The target was the GIY-YIG domain of UvrABC system protein C from Salinispora tropica.

Target sequence: ESPGVYRFRDGTGRVIYVGKARNLRNRLNSYFADPVNLHQRTRQMVFTAESVDWISVATEVEALQQEFTEIKQYDPRFNV

Starting antibody Fv, with heavy (HC) and light (LC) chains each numbered sequentially: VH: EVTLKESGPALVKPTQTLTLTCTFSGFPTVGTVYGIGWIRQPPGKALEWLANIHFIVGENYNPSLKNRLTISKDTSKNQVVLTMTNMDPVDTATYYCARNRMHIFDVWGQGTMVTVSS VL: DIQMTQSPSSLSASVGDRVTITCLASEDISGWLAWYQQKPGKAPKLLIYAADTLESGVPSRFSGSGSGTDYTLTISSLQPEDFATYYCQQYFHRPFTFGGGTKVEIK

In silico complex, binder last:
């Protein structure tokens, strides 16, 4: 899998969390673990989420830049 | 418009391996949080989760049955296959496939009855 | 394994009655609980997830509540189409277990 940026959305389609990963597959795998094994902050986000989508980018630097842009664009509830 | 349909034998003899196929449509397998799970229900009894498979991640198995279960996907055919080895009369049940999201099942197939007897 | 105990196992009620079904988890499941409705000869239908969130298309007379180990499904005014068996499911930790069911029958 490649570096990239992913977006979780609630039932209305609103983006509620934006994240980046060096390996999209490994990062998305972690979100589908049993809830008991998730970090507490992650539990709250996935509790609300109804969908996720993503975009692959060429490098980790591009992933970081894209993540910053999307957080600014969407002002997601679960990002700081 | 999301549909799922179970197919496989109605009758299996003890010790045989059961193979069930879930054929689905109406949602993408690329870029999705969804997967397919299998749940069974013995006649007049409660539901039991067997396994699920996510399209971008991996498989999960009920620990009490994982020695007997294999779940696999063929996204080119929109199919998920469950095999269960060493069938026994206590495994007689209706077997459902269902679309899963975070281990809950939002759209179900009609189910297929599998009877295990000599 | 997390065991889910439903009560009552069956009940009889009239159209218009308020019906309450409980589900007890053997350990804290932190709201990771779903409710399903199943009519005879049919597959289950998801009603509620996250303890209290209605699935799309589910009538507002259904509601869920609870936290920790104690969870409740309420039907505020029972309708003829609500006579079915109801199951809770925890999805906090595998195996993702179901309750034994509550059969709601017409009085």
């Amino acid at each position: 899998e490649s570096p990239g940026v992913y977006r979780f959305r609630d039932g209305t389609g609103r983006v509620i969390y934006v994240g980046k990963a060096r390996n999209l597959r490994n990062r998305l795998n972690s979100y589908f673990a049993d809830p008991v094994n998730l970090h507490q902050r992650t539990r709250q986000m996935v509790f609300t989420a109804e969908s996720v989508d993503w975009i692959s980018v060429a490098t980790e630097v591009e992933a970081l830049q894209q993540e910053f842009t999307e957080i600014k664009q969407y002002d997601p509830r679960f990002n700081v | 418009e999301v549909t799922l349909k179970e197919s496989g034998p109605a009758l299996v003899k003890p010790t045989q391996t059961l193979t069930l196929t879930c054929t689905f449509s109406g949602f993408p397998t690329v870029g999705t949080v969804y997967g397919i799970g299998w749940i069974r229900q013995p006649p007049g009894k409660a539901l039991e989760w067997l396994a699920n498979i996510h399209f971008i991640v991996g498989e999960n198995y009920n620990p009490s049955l994982k020695n007997r279960l294999t779940i696999s996907k063929d996204t080119s055919k929109n199919q998920v296959v469950l095999t269960m080895t060493n069938m026994d009369p206590v495994d007689t049940a209706t077997y459902y496939c269902a679309r899963n999201r975070m281990h809950i099942f939002d759209v179900w197939g009609q189910g297929t009855m599998v009877t295990v007897s000599s | 394994d997390i065991q889910m105990t439903q009560s009552p196992s069956s009940l009889s009620a009239s159209v218009g009655d308020r019906v309450t079904i409980t589900c007890l988890a053997s350990e804290d499941i932190s709201g990771w609980l779903a409710w399903y409705q199943q009519k005879p000869g049919k597959a289950p239908k998801l009603l509620i997830y996250a303890a209290d969130t209605l699935e799309s298309g589910v009538p507002s007379r259904f509601s869920g509540s609870g936290s920790g180990t104690d969870y409740t499904l309420t039907i505020s005014s029972l309708q003829p189409e609500d006579f079915a068996t109801y199951y809770c499911q925890q999805y906090f930790h595998r195996p993702f277990t179901f309750g034994g069911g509550t059969k709601v029958e017409i009085k």

All structures and binding effects described here were computed rather than measured.

## Mutant 1

The bottom line on LC Trp32→Tyr + LC Phe92→Tyr was essentially unchanged predicted binding, so the starting design remained the parent. In CDR-L1, the smaller ring gained a hydrogen bond to target Arg43 but lost target Val46 and Phe47. In CDR-L3, Tyr92 kept the backbone hydrogen bond with target Val36 and let go of Arg43. The polar gain may have offset the lost packing.

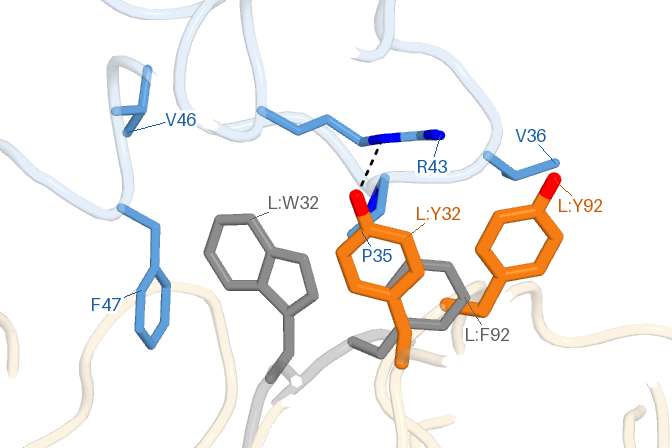
LC Trp32→Tyr + LC Phe92→Tyr, with old side chains gray, new ones orange, and target Pro35, Val36, Arg43, Val46 and Phe47 blue. Here and below, any dashes link polar atoms that lie close in one sampled model; only those that persist from model to model count as bonds in the text.

## Mutant 2

The binder bearing HC Tyr34→Asn + LC Gly31→Val + LC Tyr91→Met slightly outperformed the parent in prediction and replaced it. All three positions had only grazed the target, and none engaged it more closely afterward. Elsewhere, HC His103 gained a hydrogen bond to the target Tyr31 backbone and contact with Phe32, so the benefit may have been indirect.

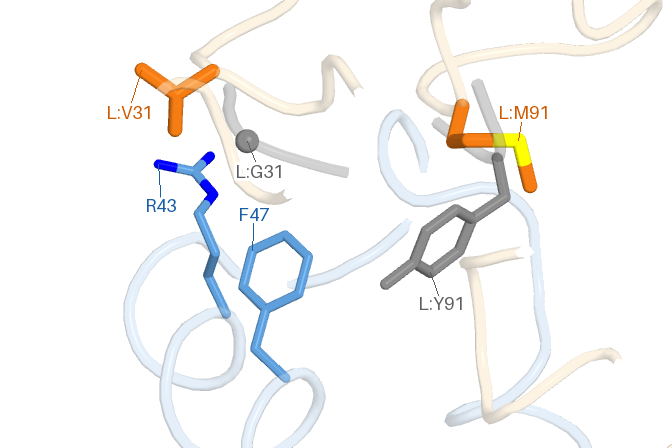
LC Gly31→Val + LC Tyr91→Met, shown with target Arg43 and Phe47.

## Mutant 3

HC Gly31→Asn + HC Asn60→Tyr registered as a slight predicted improvement and was carried forward. In CDR-H1, Asn31 preserved the backbone hydrogen bond with target Val52. In CDR-H2, Tyr60 rested against target Phe32, which asparagine had hardly reached. Covering that aromatic ring plausibly helped, although neither mutation was tested alone.

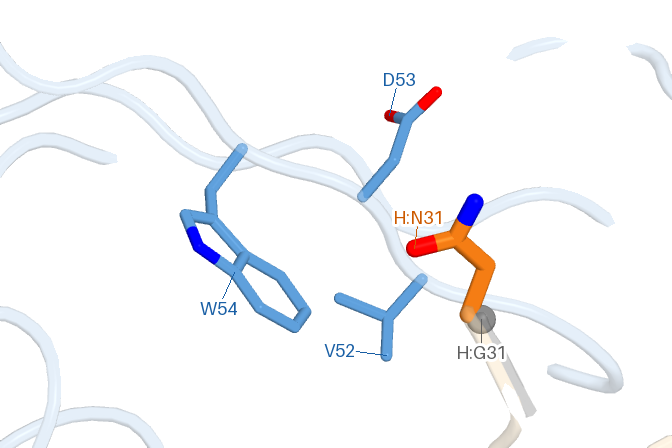
HC Gly31→Asn, shown with target Val52, Asp53 and Trp54.

## Mutant 4

For HC His54→Trp + LC Thr53→Lys + LC Met91→Tyr, the verdict was little change in predicted binding, and the parent stayed. HC Trp54 lay against target Phe32 as histidine had, and LC position 53 still had no stable partner. LC Tyr91 reached target Phe47, but HC Tyr60 and HC Met102 lost aromatic contacts, perhaps cancelling the gain.

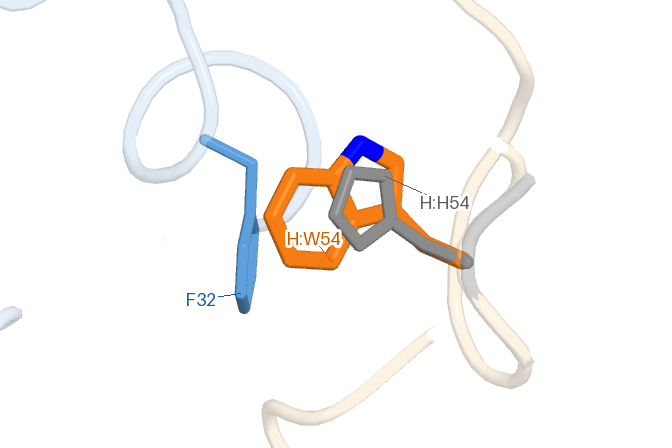
HC His54→Trp beside target Phe32.

## Mutant 5

The binder carrying HC Asn31→Lys + HC Val57→Leu was predicted to underperform the parent and was dropped. HC Leu57 retained target Leu28, Asn29 and Phe32 and added a backbone hydrogen bond to Arg25. However, HC Lys31 lost the backbone pairing with target Val52, and nearby HC Val33 slipped off target Phe8, Ala49 and Glu50. A disturbed fit between CDR-H1 and the target strand was a plausible cause.

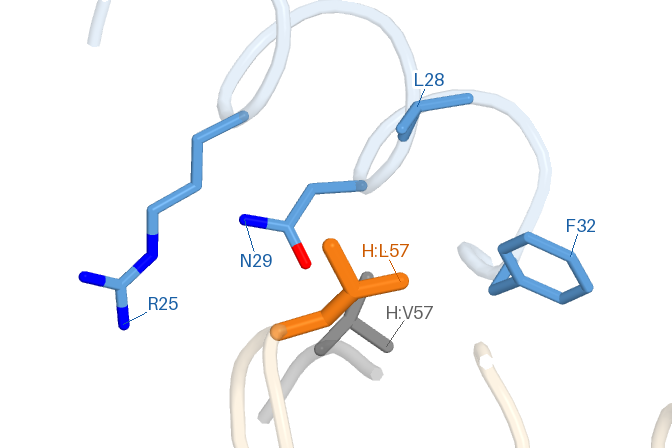
HC Val57→Leu with target Arg25, Leu28, Asn29 and Phe32.

## Mutant 6

HC Ile56→Pro + LC Val31→Asp + LC Arg94→Tyr brought no clear predicted change, leaving the parent in place. HC Pro56 kept target Phe32 but lost Trp54, while LC Asp31 only brushed target Arg43. LC Tyr94 gave up the salt bridge to target Asp34 yet preserved the packing and backbone hydrogen bond there, suggesting that the positive charge was dispensable.

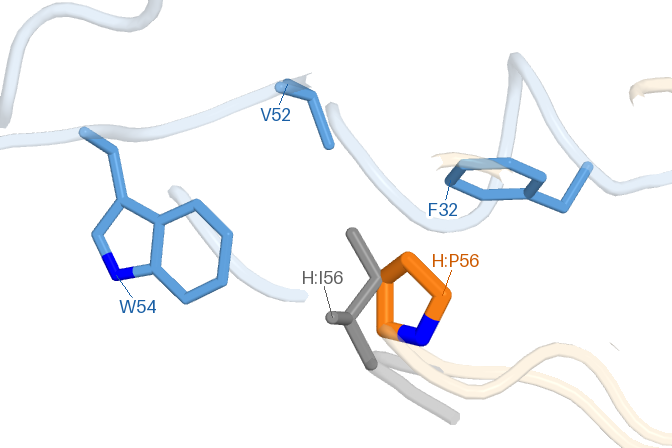
HC Ile56→Pro with target Phe32, Val52 and Trp54.

## Mutant 7

The bottom line on LC Met91→Trp + LC Phe92→Asn was that predicted binding was probably poorer, so the parent stood. Despite its bulk, LC Trp91 only skimmed the target. LC Asn92 kept target Val36 and hydrogen-bonded to Arg43, but lost Pro35. HC Met102 also withdrew from target Phe8, Tyr31 and Phe32. The new contacts may not have repaid this loss of nonpolar packing.

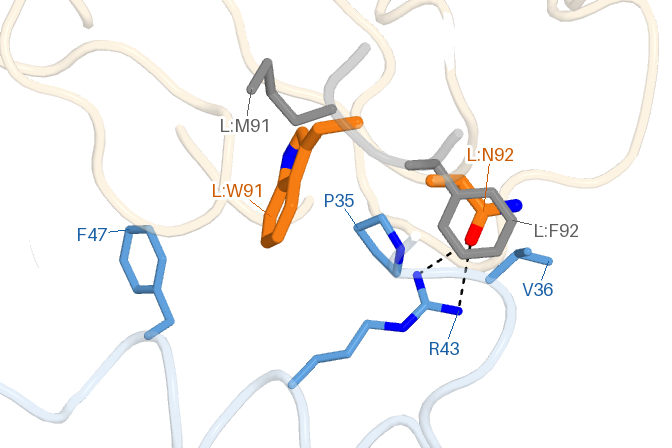
LC Met91→Trp + LC Phe92→Asn with target Pro35, Val36, Arg43 and Phe47.

## Mutant 8

The binder bearing HC His54→Lys + HC Ile56→Pro + HC His103→Phe was predicted to perform like the parent, which was retained. Both CDR-H2 substitutions preserved their positions' contacts. In CDR-H3, Phe103 traded histidine's hydrogen bond to the target Tyr31 backbone for added contact with Ala33 and Val46. Meanwhile, HC Asn31 lost its pairing with target Val52, so gains and losses may have balanced.

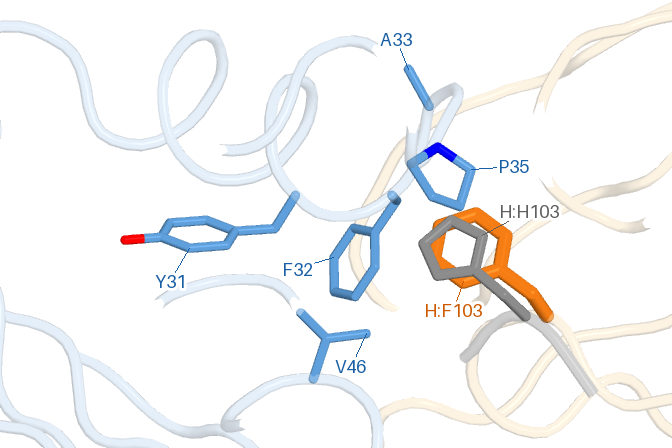
HC His103→Phe with target Tyr31, Phe32, Ala33, Pro35 and Val46.

## Mutant 9

HC Val30→Ala + HC Met102→Ile + LC Arg94→Tyr came out as a probable regression in predicted binding and was not kept. HC position 30 had no lasting contact in either form. LC Tyr94 lost the salt bridge but hydrogen-bonded to the target Phe32 backbone. In CDR-H3, Ile102 held target Phe32 and Val46 but lost Phe8 and Tyr31, possibly because branched isoleucine lacks methionine's reach.

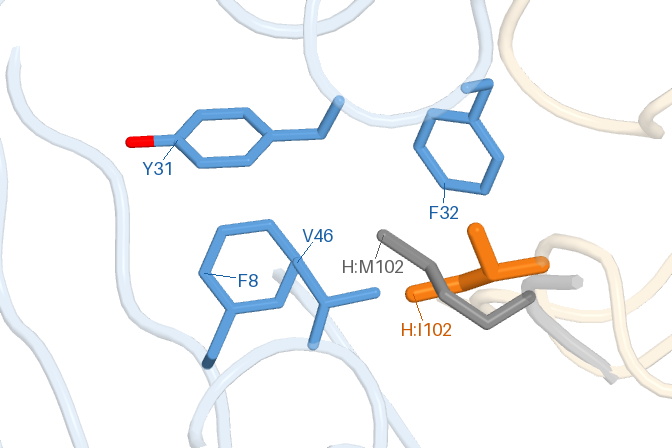
HC Met102→Ile with target Phe8, Tyr31, Phe32 and Val46.

## Mutant 10

For HC His54→Trp + HC His103→Phe + LC Arg94→Tyr, the verdict was improved predicted binding, and this mutant became the parent. HC Trp54 set a larger ring against target Phe32. HC Phe103 lost the hydrogen bond to target Tyr31 but added Val46 to its contacts with Phe32 and Pro35. LC Tyr94 exchanged the salt bridge with target Asp34 for a hydrogen bond to the Phe32 backbone.

Each mutation had appeared earlier, in other company, without a gain. Surrounding target Phe32 with all three may have been what mattered.

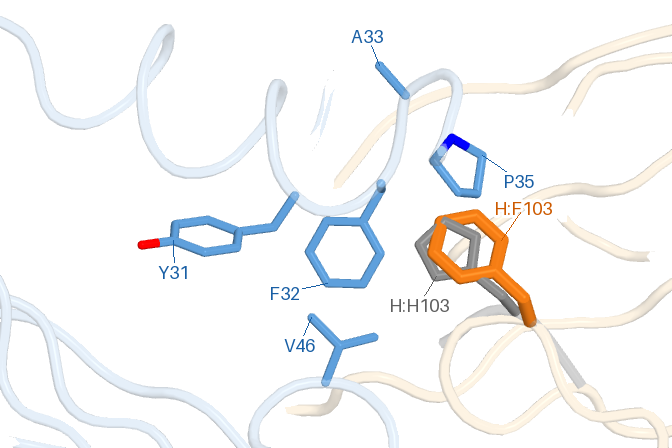
HC His103→Phe among target Tyr31, Phe32, Ala33, Pro35 and Val46.

## Mutant 11

The binder carrying HC Ile56→Pro + HC Met102→Ile + LC Val31→Asp fell short of the parent in prediction and was set aside. HC Pro56 left target Phe32 for Trp54 and Arg25, and HC Ile102 exchanged target Tyr31 and Val46 for the polar Glu50 and Ser51, likely poorer partners for a hydrocarbon side chain. LC position 31 remained marginal.

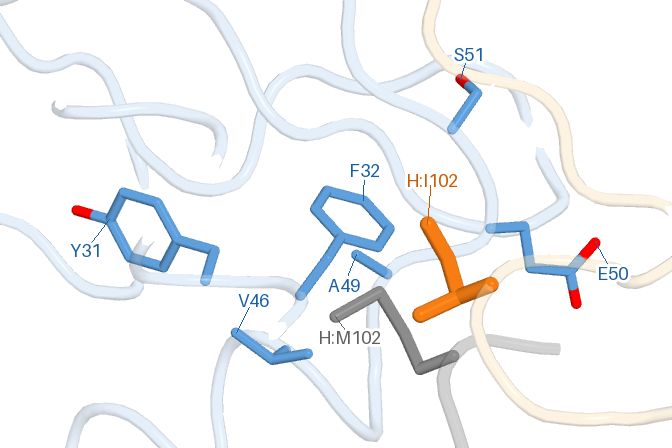
HC Met102→Ile with target Tyr31, Phe32, Val46, Glu50 and Ser51.

## Mutant 12

HC Met102→Ile + LC Ser30→Tyr + LC Val31→Asp registered as a predicted regression, so the parent stayed. The CDR-L1 positions still only brushed target Arg43 and Phe47. HC Ile102 kept target Val46 and gained Phe47 but lost Tyr31 and Phe32, again suggesting a poor fit against those rings.

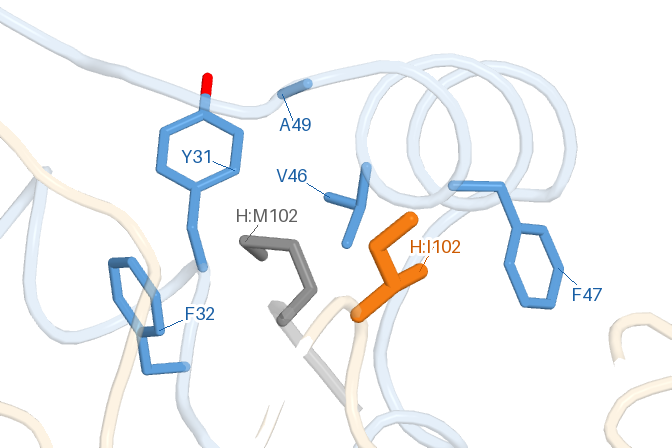
HC Met102→Ile with target Tyr31, Phe32, Val46 and Phe47.

## Mutant 13

The bottom line on HC Met102→Ile + LC Ser30→Tyr + LC Met91→Tyr was poorer predicted binding, and the parent was retained. Both new tyrosines stayed peripheral. HC Ile102 again lost target Tyr31 and Phe32, and HC Phe103 lost target Val46. New contacts from LC Trp32 to target Gln40 and Gln44 apparently did not compensate.

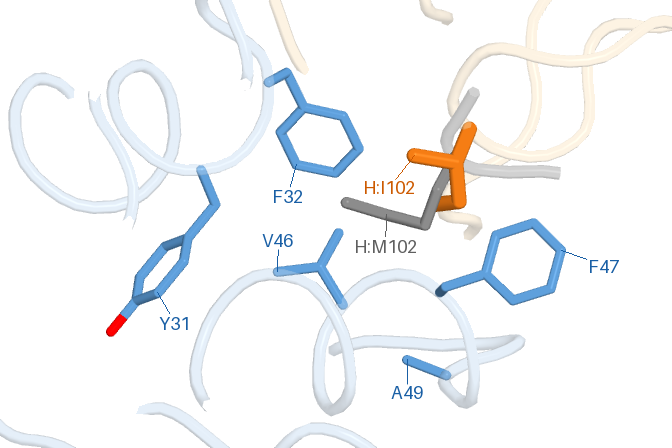
HC Met102→Ile, shown with target Tyr31, Phe32, Val46, Phe47 and Ala49.

## Mutant 14

The binder bearing HC Ile56→Pro + HC Met102→Ile was predicted to underperform the parent and was dropped. HC Pro56 shifted from target Phe32 to Trp54, and HC Ile102 from target Tyr31 and Val46 to Glu50 and Ser51. The proline had been tolerated in mutants 6 and 8, whereas HC Ile102 lost target Tyr31 every time. Isoleucine was thus the likelier liability, though it was never tested alone.

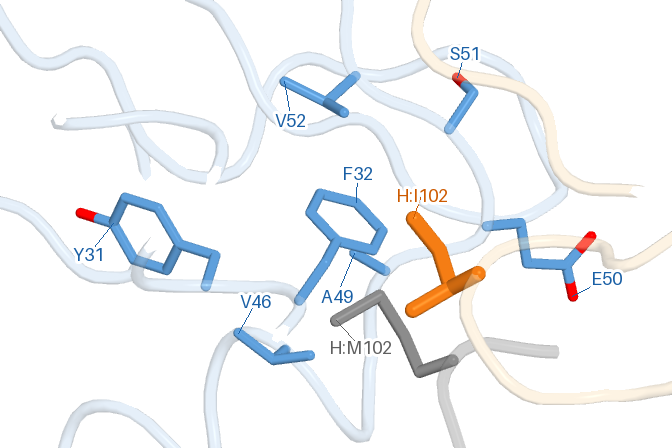
HC Met102→Ile, shown with target Tyr31, Phe32, Val46, Glu50 and Ser51.

## Mutant 15

HC Val33→Asn + LC Trp32→Val + LC Phe92→Met came out as a large predicted regression and was not kept. Polar HC Asn33 hydrogen-bonded to the target Ala49 backbone but lost Phe8, Ser51 and Val52. LC Trp32 had spanned target Pro35, Leu38, Arg43, Val46 and Phe47, whereas valine reached only Phe47. LC Met92 kept the backbone bond with target Val36 but exchanged Pro35 for Arg43. Stripping nonpolar packing from both chains at once probably explained the size of the drop.

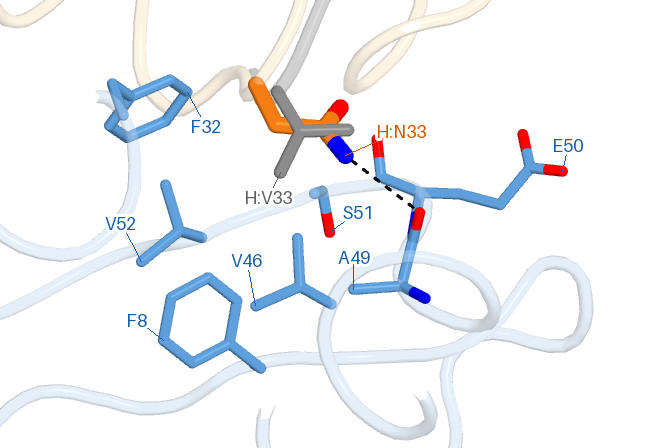
HC Val33→Asn with target Phe8, Phe32, Ala49, Glu50, Ser51 and Val52.

## The final design and the target's preferences

Mutant 10 was the best overall, with far better predicted binding than the start. It carried HC Gly31→Asn + HC Tyr34→Asn + HC His54→Trp + HC Asn60→Tyr + HC His103→Phe + LC Gly31→Val + LC Tyr91→Met + LC Arg94→Tyr. Its interface was modelled with moderate confidence.

Final sequence: VH: EVTLKESGPALVKPTQTLTLTCTFSGFPTVNTVNGIGWIRQPPGKALEWLANIWFIVGEYYNPSLKNRLTISKDTSKNQVVLTMTNMDPVDTATYYCARNRMFIFDVWGQGTMVTVSS VL: DIQMTQSPSSLSASVGDRVTITCLASEDISVWLAWYQQKPGKAPKLLIYAADTLESGVPSRFSGSGSGTDYTLTISSLQPEDFATYYCQQMFHYPFTFGGGTKVEIK

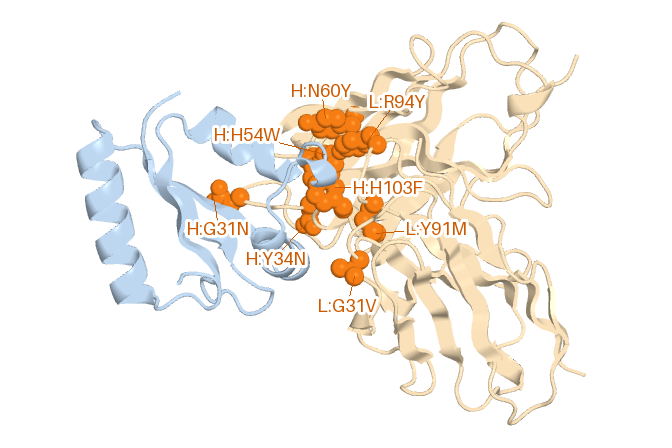
The final complex, with the target pale blue, the binder pale orange and side chains that differ from the start as orange spheres.

The predictions favored enclosing target Phe32 with aromatic residues at HC 54, 60 and 103, supported by aliphatic ones at HC 56 and 57. They also favored a small nonpolar residue at HC 33 against the target strands, flexible methionine at HC 102 reaching target Tyr31, and large rings at LC 32 and 92 around target Pro35. Polar anchors in the best model joined the HC 31 and LC 92 backbones to target Val52 and Val36, LC Tyr94 to target Phe32 and Asp34, and HC Arg101 to target Glu50.

Because mutations came in groups, individual liabilities remained inferences. With that caution, the predictions favored avoiding isoleucine at HC 102, lysine at HC 31, and combinations that made HC 33 polar or removed the rings at LC 32 and 92.